Reading a nanobody interface with RimO, mutation by mutation

The starting design is a 121-residue nanobody set against the N-terminal MTTase domain of RimO, the ribosomal protein uS12 methylthiotransferase from Trichormus variabilis. Every structure and outcome here comes from computation, and none from an assay.

Target: PTIAISHLGCEKNRIDTEHMLGLLVKAGYGVDTNEELADYVIVNTCSFIESAREESVKTLVELAEANKKIVITGCMAQHFQTQLLEELPEAVAVVGTGDYHKIVNVIERAEQ

Starting nanobody: QVQLVESGGGLVQAGGSLRLSCAASGFISDISLTHWYRQAPGKEREWVAAILSRSGETHYADSVKGRFTISRDNAKNTVYLQMNSLKPEDTAVYYCNVVDFGFGRRGGSYWGQGTQVTVSS

Here is the predicted structure of the unmutated complex.
């Protein structure tokens, strides 16, 4: 399976994005930026400045309209948690900033 | 605009060594991933190794573990693949690929032109 990552997080989230990349590569997933060909899209979100939050919401809406399976991570995921699942049925999981280590398990469960 | 140029390929006898280079021009963020792939004639492209930009964490395909080492020189913006104990089965065109996640949804996946490695018995 192929996973795309859309990094919309702030500078502080860059280390977390690289950590998730390492875990996904170790587990044997193809990881790319090509959302059109990916089976899952991980959206690493930001909620601390208005323009970055707006960009994160716009990205989530666009991916939902394209019927992509979405995993929401980052600051919006941490702040809103499972409420995002209710508002975006295409989101298969929400992974908070303390839970990046679980990203492979989350994807494996969603594949079922 | 990022451009990648591979070099270091050539003809080598089995058991020999080569070091491939992938030199990047342009800016690549620290949330990026560099892969080496290879493709032998008539076969599908095969993943070989990867290195993460910030941590330097490395990963290898089982077929090359213990023989190949991927590394990075940040000052030269260059990733290397040290290939030791080469086998005829390693004969292929080797490609580097950089996937840069630092540009949001307009992140980039960039490929070099490839460099031929031929291992004779």
């Amino acid at each position: 399976p192929t996973i795309a990552i859309s990094h919309l997080g702030c500078e502080k989230n860059r280390i977390d994005t690289e950590h998730m990349l390492g875990l996904l590569v170790k587990a044997g997933y193809g990881v790319d930026t090509n959302e059109e060909l990916a089976d899952y899209v991980i959206v690493n979100t930001c909620s601390f400045i208005e323009s970055a939050r707006e960009e994160s919401v716009k990205t989530l809406v666009e991916l939902a309209e394209a019927n992509k399976k979405i995993v929401i991570t980052g600051c919006m995921a941490q702040h809103f948690q499972t409420q995002l699942l209710e508002e975006l049925p295409e989101a298969v999981a929400v992974v908070g900033t303390g839970d990046y280590h679980k990203i492979v398990n989350v994807i494996e469960r969603a594949e079922q | 605009q990022v451009q990648l140029v591979e070099s270091g390929g050539g003809l080598v006898q089995a058991g020999g060594s080569l070091r491939l280079s992938c030199a990047a021009s342009g800016f690549i963020s620290d949330i990026s991933l560099t892969h080496w792939y290879r493709q032998a004639p008539g076969k599908e492209r095969e993943w070989v190794a990867a290195i993460l930009s910030r941590s330097g964490e490395t990963h290898y395909a089982d077929s090359v573990k213990g023989r190949f080492t991927i590394s990075r020189d940040n000052a030269k913006n260059t990733v290397y693949l040290q290939m030791n104990s080469l086998k005829p089965e390693d004969t292929a065109v080797y490609y580097c690929n950089v996937v840069d996640f630092g540009f949001g949804r307009r992140g980039g996946s960039y490929w070099g032109q490839g460099t031929q490695v031929t291992v004779s018995s």

Residues are numbered sequentially along each chain, without an antibody numbering scheme. The nanobody's CDR1 and CDR2 loops lie along a target helix running through R14, E18, L21 and V25. In CDR3, F101 nestles among target I5, L21 and V31 to T33, while R105 reaches target E35 and E62. Mutations are always in the nanobody, and each candidate is built on and compared with the current lead, the best design so far.

The first candidate combines D30R, L52Y, E57Y and R105N. D30 forms a salt bridge with target R14, L52 rests on target E18, L21 and G22, E57 grazes target G22, and R105 pairs with target E35 and E62. Is it predicted to bind more tightly?

Result: No, predicted binding is weaker, and no reliable pose emerges. Losing salt bridges at both ends of the site and putting a positive charge beside target R14 could each contribute.

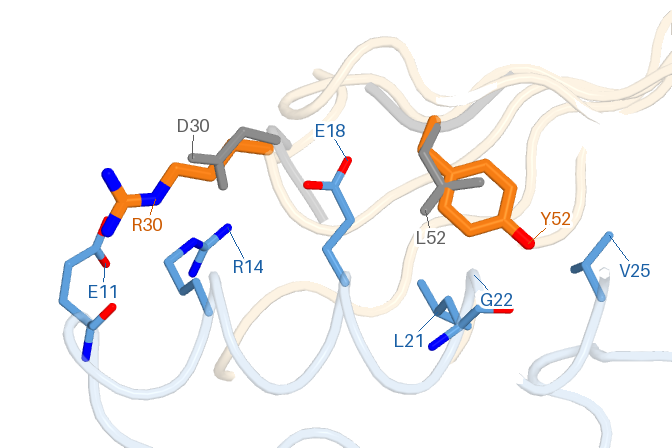
L52Y and D30R overlaid on the earlier pose near target R14, E18 and L21, with old side chains gray, new ones orange and target residues blue. Each close-up shows one of several predicted models, with close polar atoms joined by dashes; the text counts only contacts that most of the models share.

The next candidate carries D30T, S55N, E57K and R105N. It alters the same salt bridges and the light contact at E57, along with S55, which has a backbone-mediated hydrogen bond to target E18. What effect is expected?

Result: It is expected to diminish binding, and its placement is uncertain. Neutral side chains at 30 and 105 cannot form salt bridges, though the other mutations may matter too.

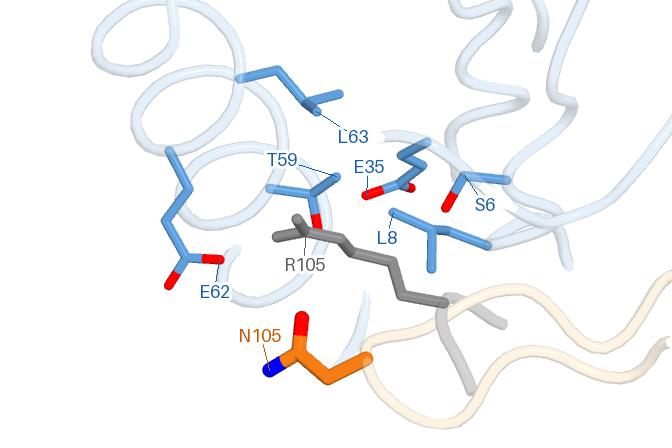
R105N overlaid on the earlier pose near target E35, T59 and E62.

G104R replaces a CDR3 glycine that only brushes target H7 and L8. Does the variant lose predicted affinity?

Result: Yes, predicted affinity is lost, and the model cannot settle on a pose. The loop in this design may need glycine's flexibility or small size.

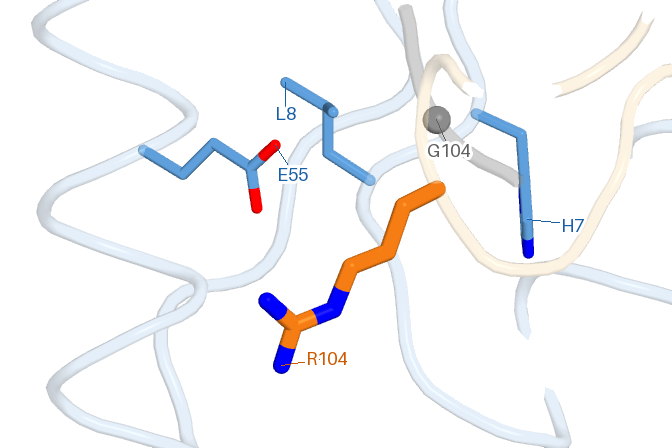
G104R with target H7, L8 and E55.

G107S adds a small polar side chain where glycine skims target T33. Is this candidate predicted to bind worse?

Result: Yes, worse, with no dependable binding geometry. Glycine adopts backbone angles that other residues find costly, which may matter here.

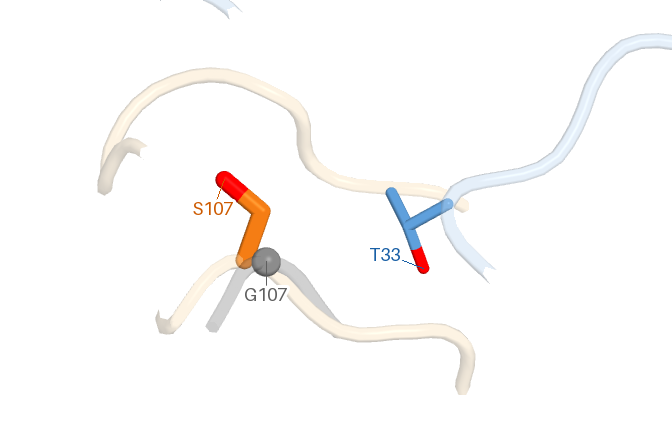
G107S beside target T33.

G108K puts a long, positive side chain on the next glycine, also in faint contact with target T33. Which way does predicted affinity shift?

Result: Upward; affinity likely rises, and this becomes the current lead. K108 itself still hardly meets the target. Elsewhere, R106 gains a salt bridge with target E35, R105 a backbone hydrogen bond with target S6, and F101 a contact with target A4, while V99 and F101 leave target D32. The benefit may come from a resettled loop and added positive charge near an acidic surface.

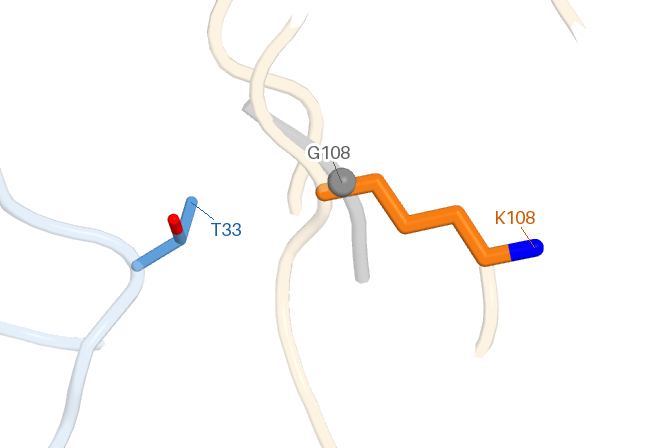
G108K beside target T33.

V99Q and F101Y come together. V99 lightly meets target V31 and T33, and F101 packs against target A4, I5, L21, V31 and T33. Would modelled binding be unaffected?

Result: No, it would rise, and both mutations are kept. Q99 hydrogen-bonds to the backbone of target V31 and rests on T33. Y101 retains packing on target I5, L21 and T33 and hydrogen-bonds to the backbone of D32, while R105 picks up target L8. The new polar groups probably satisfy exposed target backbone, although their separate shares are unknown.

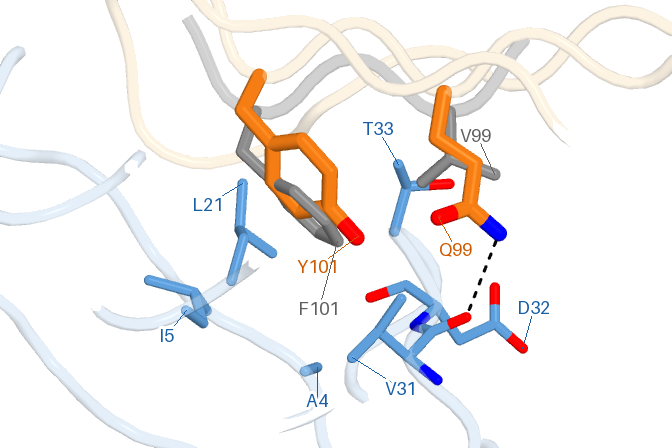
F101Y and V99Q with target I5, L21, V31, D32 and T33.

G104R now returns, on a lead carrying Q99, Y101 and K108. The glycine still sits loosely by target H7 and L8. Is this variant predicted to bind more tightly than the current lead?

Result: Yes, it is, and R104 is carried forward. The arginine lies against target L8, hydrogen-bonds to its backbone and forms a salt bridge with target E55. Since the same mutation fared worse earlier, the intervening CDR3 changes probably position the loop to use it.

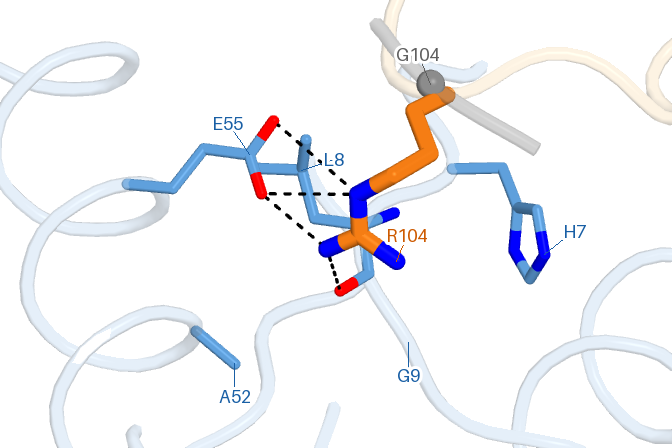
G104R with target H7, L8, G9 and E55.

R54L removes a charge from CDR2, where R54 packs against target I15 and E18 and has a backbone hydrogen bond with E18. What is the expected effect?

Result: It is expected to diminish binding, so R54 stays. Leucine keeps those contacts, I31 gains target T17, and S53 gains a backbone hydrogen bond with target E18. The contacts do not explain the drop.

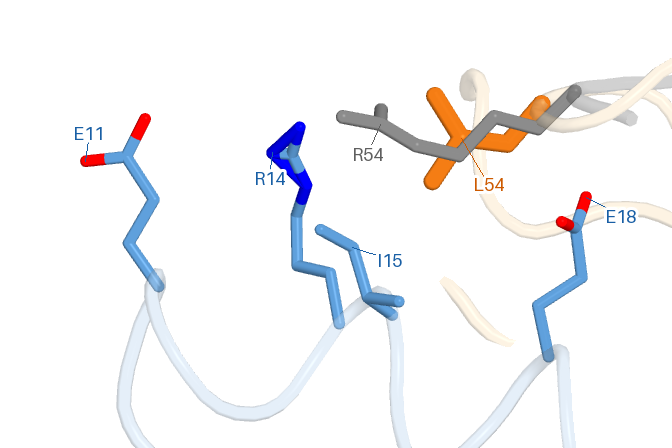
R54L with target R14, I15 and E18.

Consider D30Q, I31Y, R105T and S109T. D30 pairs with target R14, I31 rests on target H7 and R14, and S109 grazes target T33. R105 touches target H7, L8 and T59 and bridges to E35 and E62. Is predicted affinity lost?

Result: Yes, by a large margin, and no trustworthy pose remains. Removing the charges at 30 and 105 is again a plausible cause, but neither is tested alone.

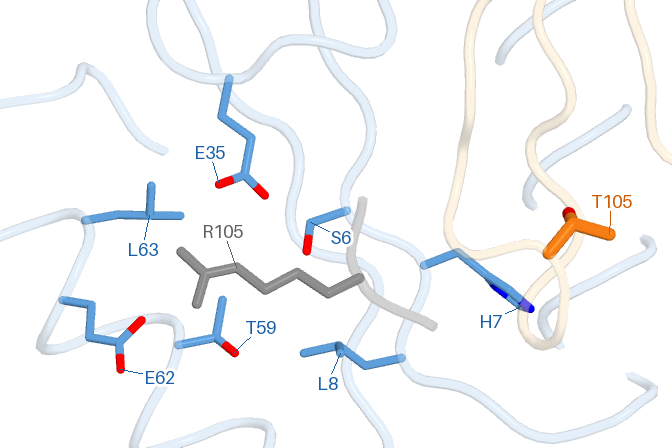
R105T overlaid on the earlier pose near target L8, E35 and E62.

Another candidate joins I31V, L33N, S55K and Y101L. I31 contacts target H7 and R14, L33 covers target L21 and V31, and S55 bonds with target E18. Y101 packs on target I5, L21 and T33 and bonds to the backbone of D32. Is it predicted to bind worse?

Result: Yes, far worse, and its position on the target is unresolved. Smaller or more polar side chains probably thin the packing around target L21, and leucine lacks tyrosine's hydroxyl.

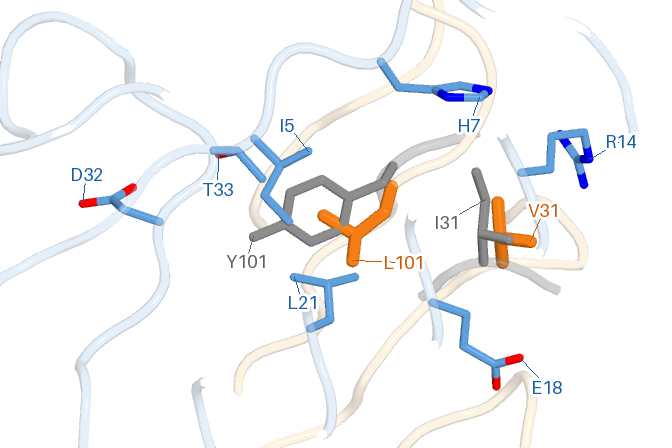
Y101L and I31V overlaid on the earlier pose near target H7, R14, L21 and D32.

R104G, R105Y, R106P and K108Y rewrite CDR3. R104 pairs with target E55, R105 with target E35 and E62, and R106 with target E35, while K108 skims target T33. Which way does predicted affinity move?

Result: Sharply downward, with no credible pose. The loop loses its positive charges opposite the target's glutamates, and proline may also distort it.

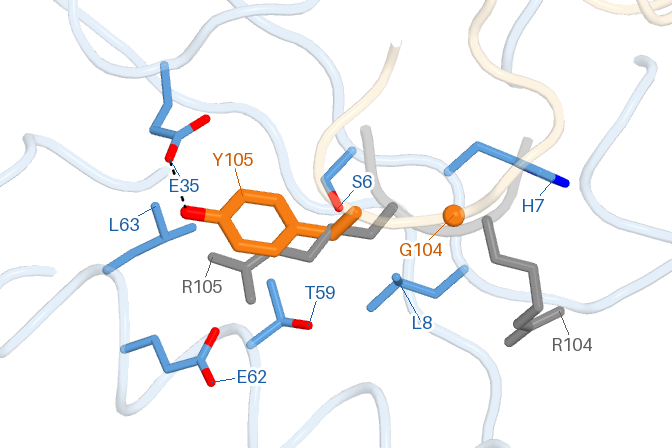
R105Y and R104G with target L8, E35 and E62.

L33P changes the CDR1 leucine lying on target L21 and V31. Would predicted binding stay the same?

Result: No, it would drop steeply. P33 reaches only target L21. Meanwhile I31 loses target H7, Q99 its packing on target V31, and R104 its hydrogen bond to target L8. New contacts from S29 to target R14, and from I31 and S53 to target E18, evidently do not compensate. A short, rigid proline probably covers this hydrophobic patch poorly and shifts its neighbours.

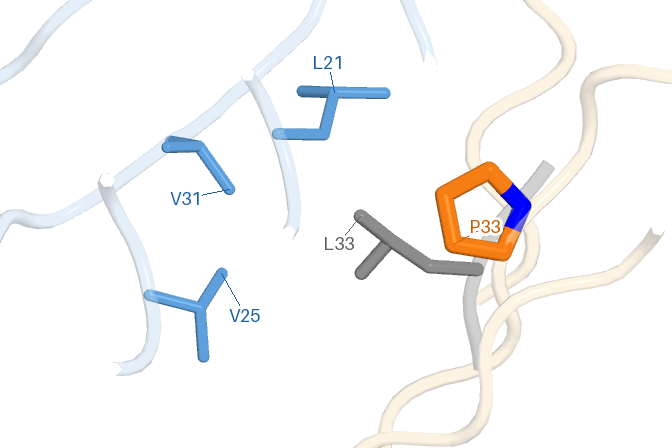
L33P with target L21, V25 and V31.

Next come I31F, S53A, R54L and R106N. I31 rests on target H7 and R14, S53 grazes target E18, R54 meets target I15 and E18, and R106 pairs with target E35. Is binding predicted to be tighter?

Result: Yes, and all four mutations enter the current lead. F31 spreads across target H7, R14, T17 and E18. A53 gains a backbone hydrogen bond with target E18, and L54 keeps its own while packing on target R14 and E18. N106 rests on target E35 and bonds to its backbone. L52 gains target L21, H59 gains target G22, and G107 bonds backbone to backbone with target T33, though Y101 loses target I5 and R105 its bond with target H7. Broader helix coverage may explain the gain. R54L was unfavorable alone, so it either depends on its companions or is outweighed by them.

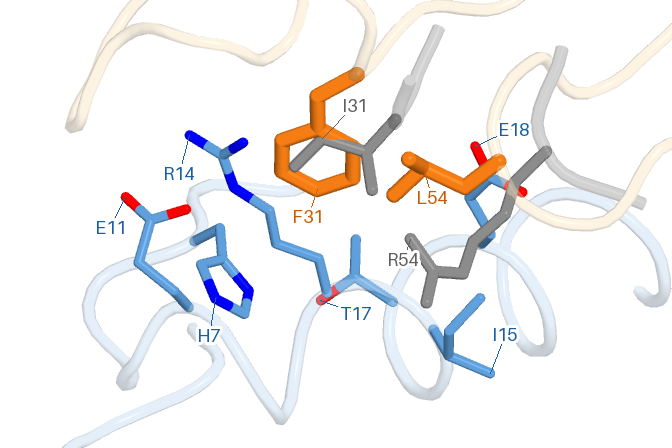
I31F and R54L with target H7, R14, T17 and E18.

L54H places a polar ring where leucine lies against target R14 and E18. What effect is expected?

Result: It is expected to diminish binding greatly. H54 keeps its contacts with target E18 but loses R14. A53 and S55 each lose a hydrogen bond with target E18, and L52 leaves target L21, although R104 gains a backbone bond with target H7. The ring seems to unseat CDR2.

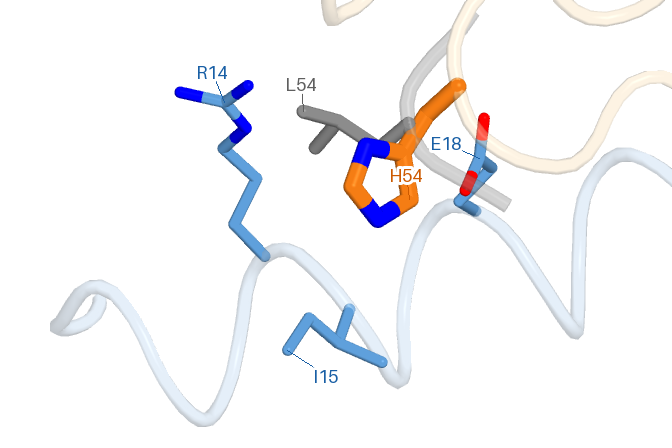
L54H with target R14, I15 and E18.

The following candidate has L54R, Y101M, R104G and N106P. L54 contacts target R14 and E18, Y101 target L21, D32 and T33, R104 target L8 and E55, and N106 target E35. Does it lose predicted affinity?

Result: Yes, heavily, and the model finds no convincing placement. The side chains that bond to target L8, D32, E35 and E55 disappear together, so the loss cannot be pinned on L54R.

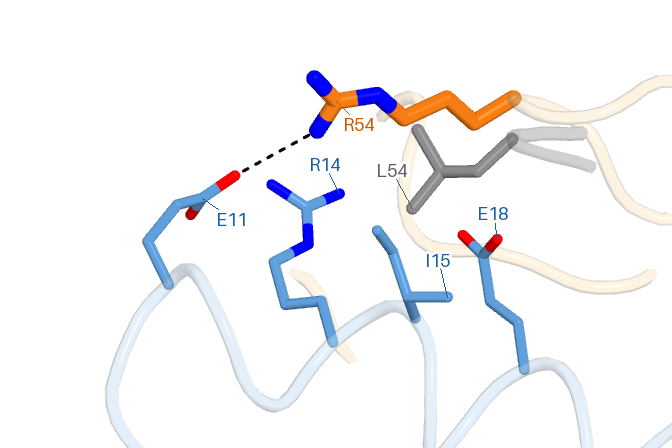
L54R with target R14, I15 and E18.

Y101K replaces the tyrosine that packs on target L21 and T33 and bonds to the backbone of D32. Is it predicted to bind worse?

Result: Yes, much worse, without a well-defined pose. Lysine probably cannot fill the ring's space, and its charge would be costly to bury beside target L21.

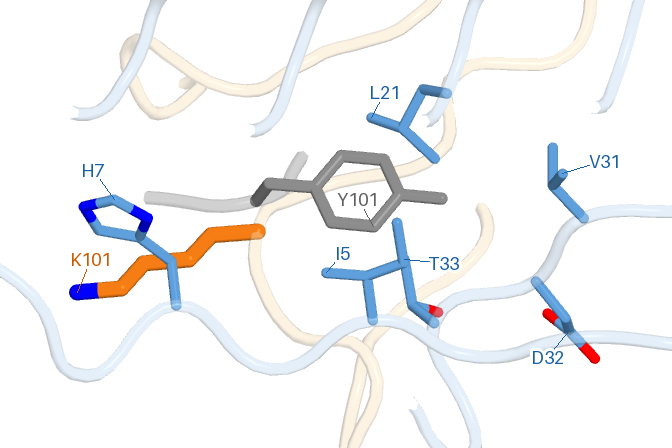
Y101K overlaid on the earlier pose near target L21, D32 and T33.

L54K offers a flexible, positive side chain in place of the leucine against target R14 and E18. Which way does predicted affinity go?

Result: Downward; affinity likely drops. K54 loses the packing and brings its charge near target R14. A53 and S55 lose backbone hydrogen bonds with target E18, and L52 leaves target L21, while R105 regains its bond with target H7. Arginine served here in an earlier lead, so disturbed CDR2 seating is a likelier explanation than charge alone.

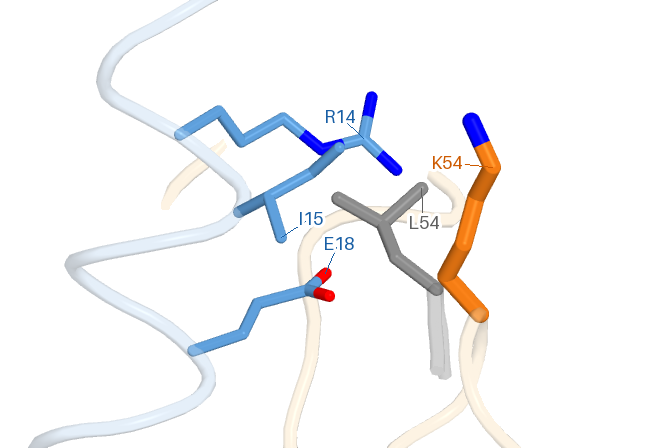
L54K with target R14, I15 and E18.

The best design carries I31F, S53A, R54L, V99Q, F101Y, G104R, R106N and G108K. It is predicted to bind far better than the start, with a confidently modelled interface.

Final nanobody: QVQLVESGGGLVQAGGSLRLSCAASGFISDFSLTHWYRQAPGKEREWVAAILALSGETHYADSVKGRFTISRDNAKNTVYLQMNSLKPEDTAVYYCNVQDYGFRRNGKSYWGQGTQVTVSS

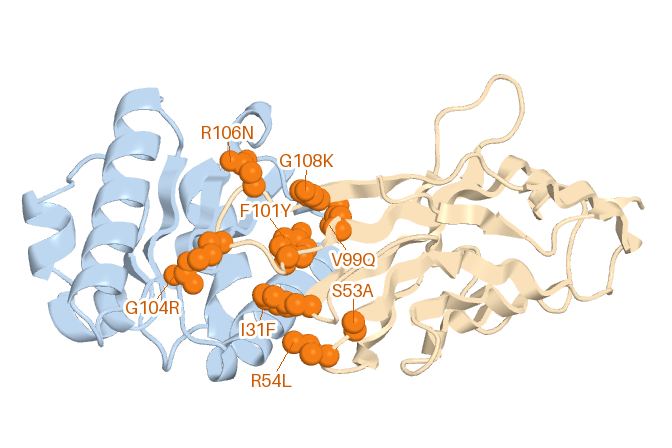
The final complex, with the target pale blue, the nanobody pale orange and side chains that differ from the start as orange spheres.

Along the target helix, the predictions favor broad nonpolar packing from nanobody F31, L33, L52 and L54, with positions 53 to 55 hydrogen-bonded to target E18. Leucine's advantage at 54 is seen only over histidine and lysine, in the final setting. In the centre, they favor an aromatic ring at 101 against target L21, with Y101 and Q99 bonding to the backbone of target D32 and V31.

At the edges they favor complementary charge: nanobody D30 opposite target R14, R104 opposite target E55 once the surrounding loop suits it, and R105 opposite target E35 and E62. The support for D30 and R105 comes only from combined mutations. Lysine is favored over glycine at 108, and glycine over serine at 107, while 106 can trade its charge for a hydrogen-bonding asparagine. The predictions argue against proline at 33, lysine at 101, histidine or lysine at 54, and stripping CDR3 of its positive charge.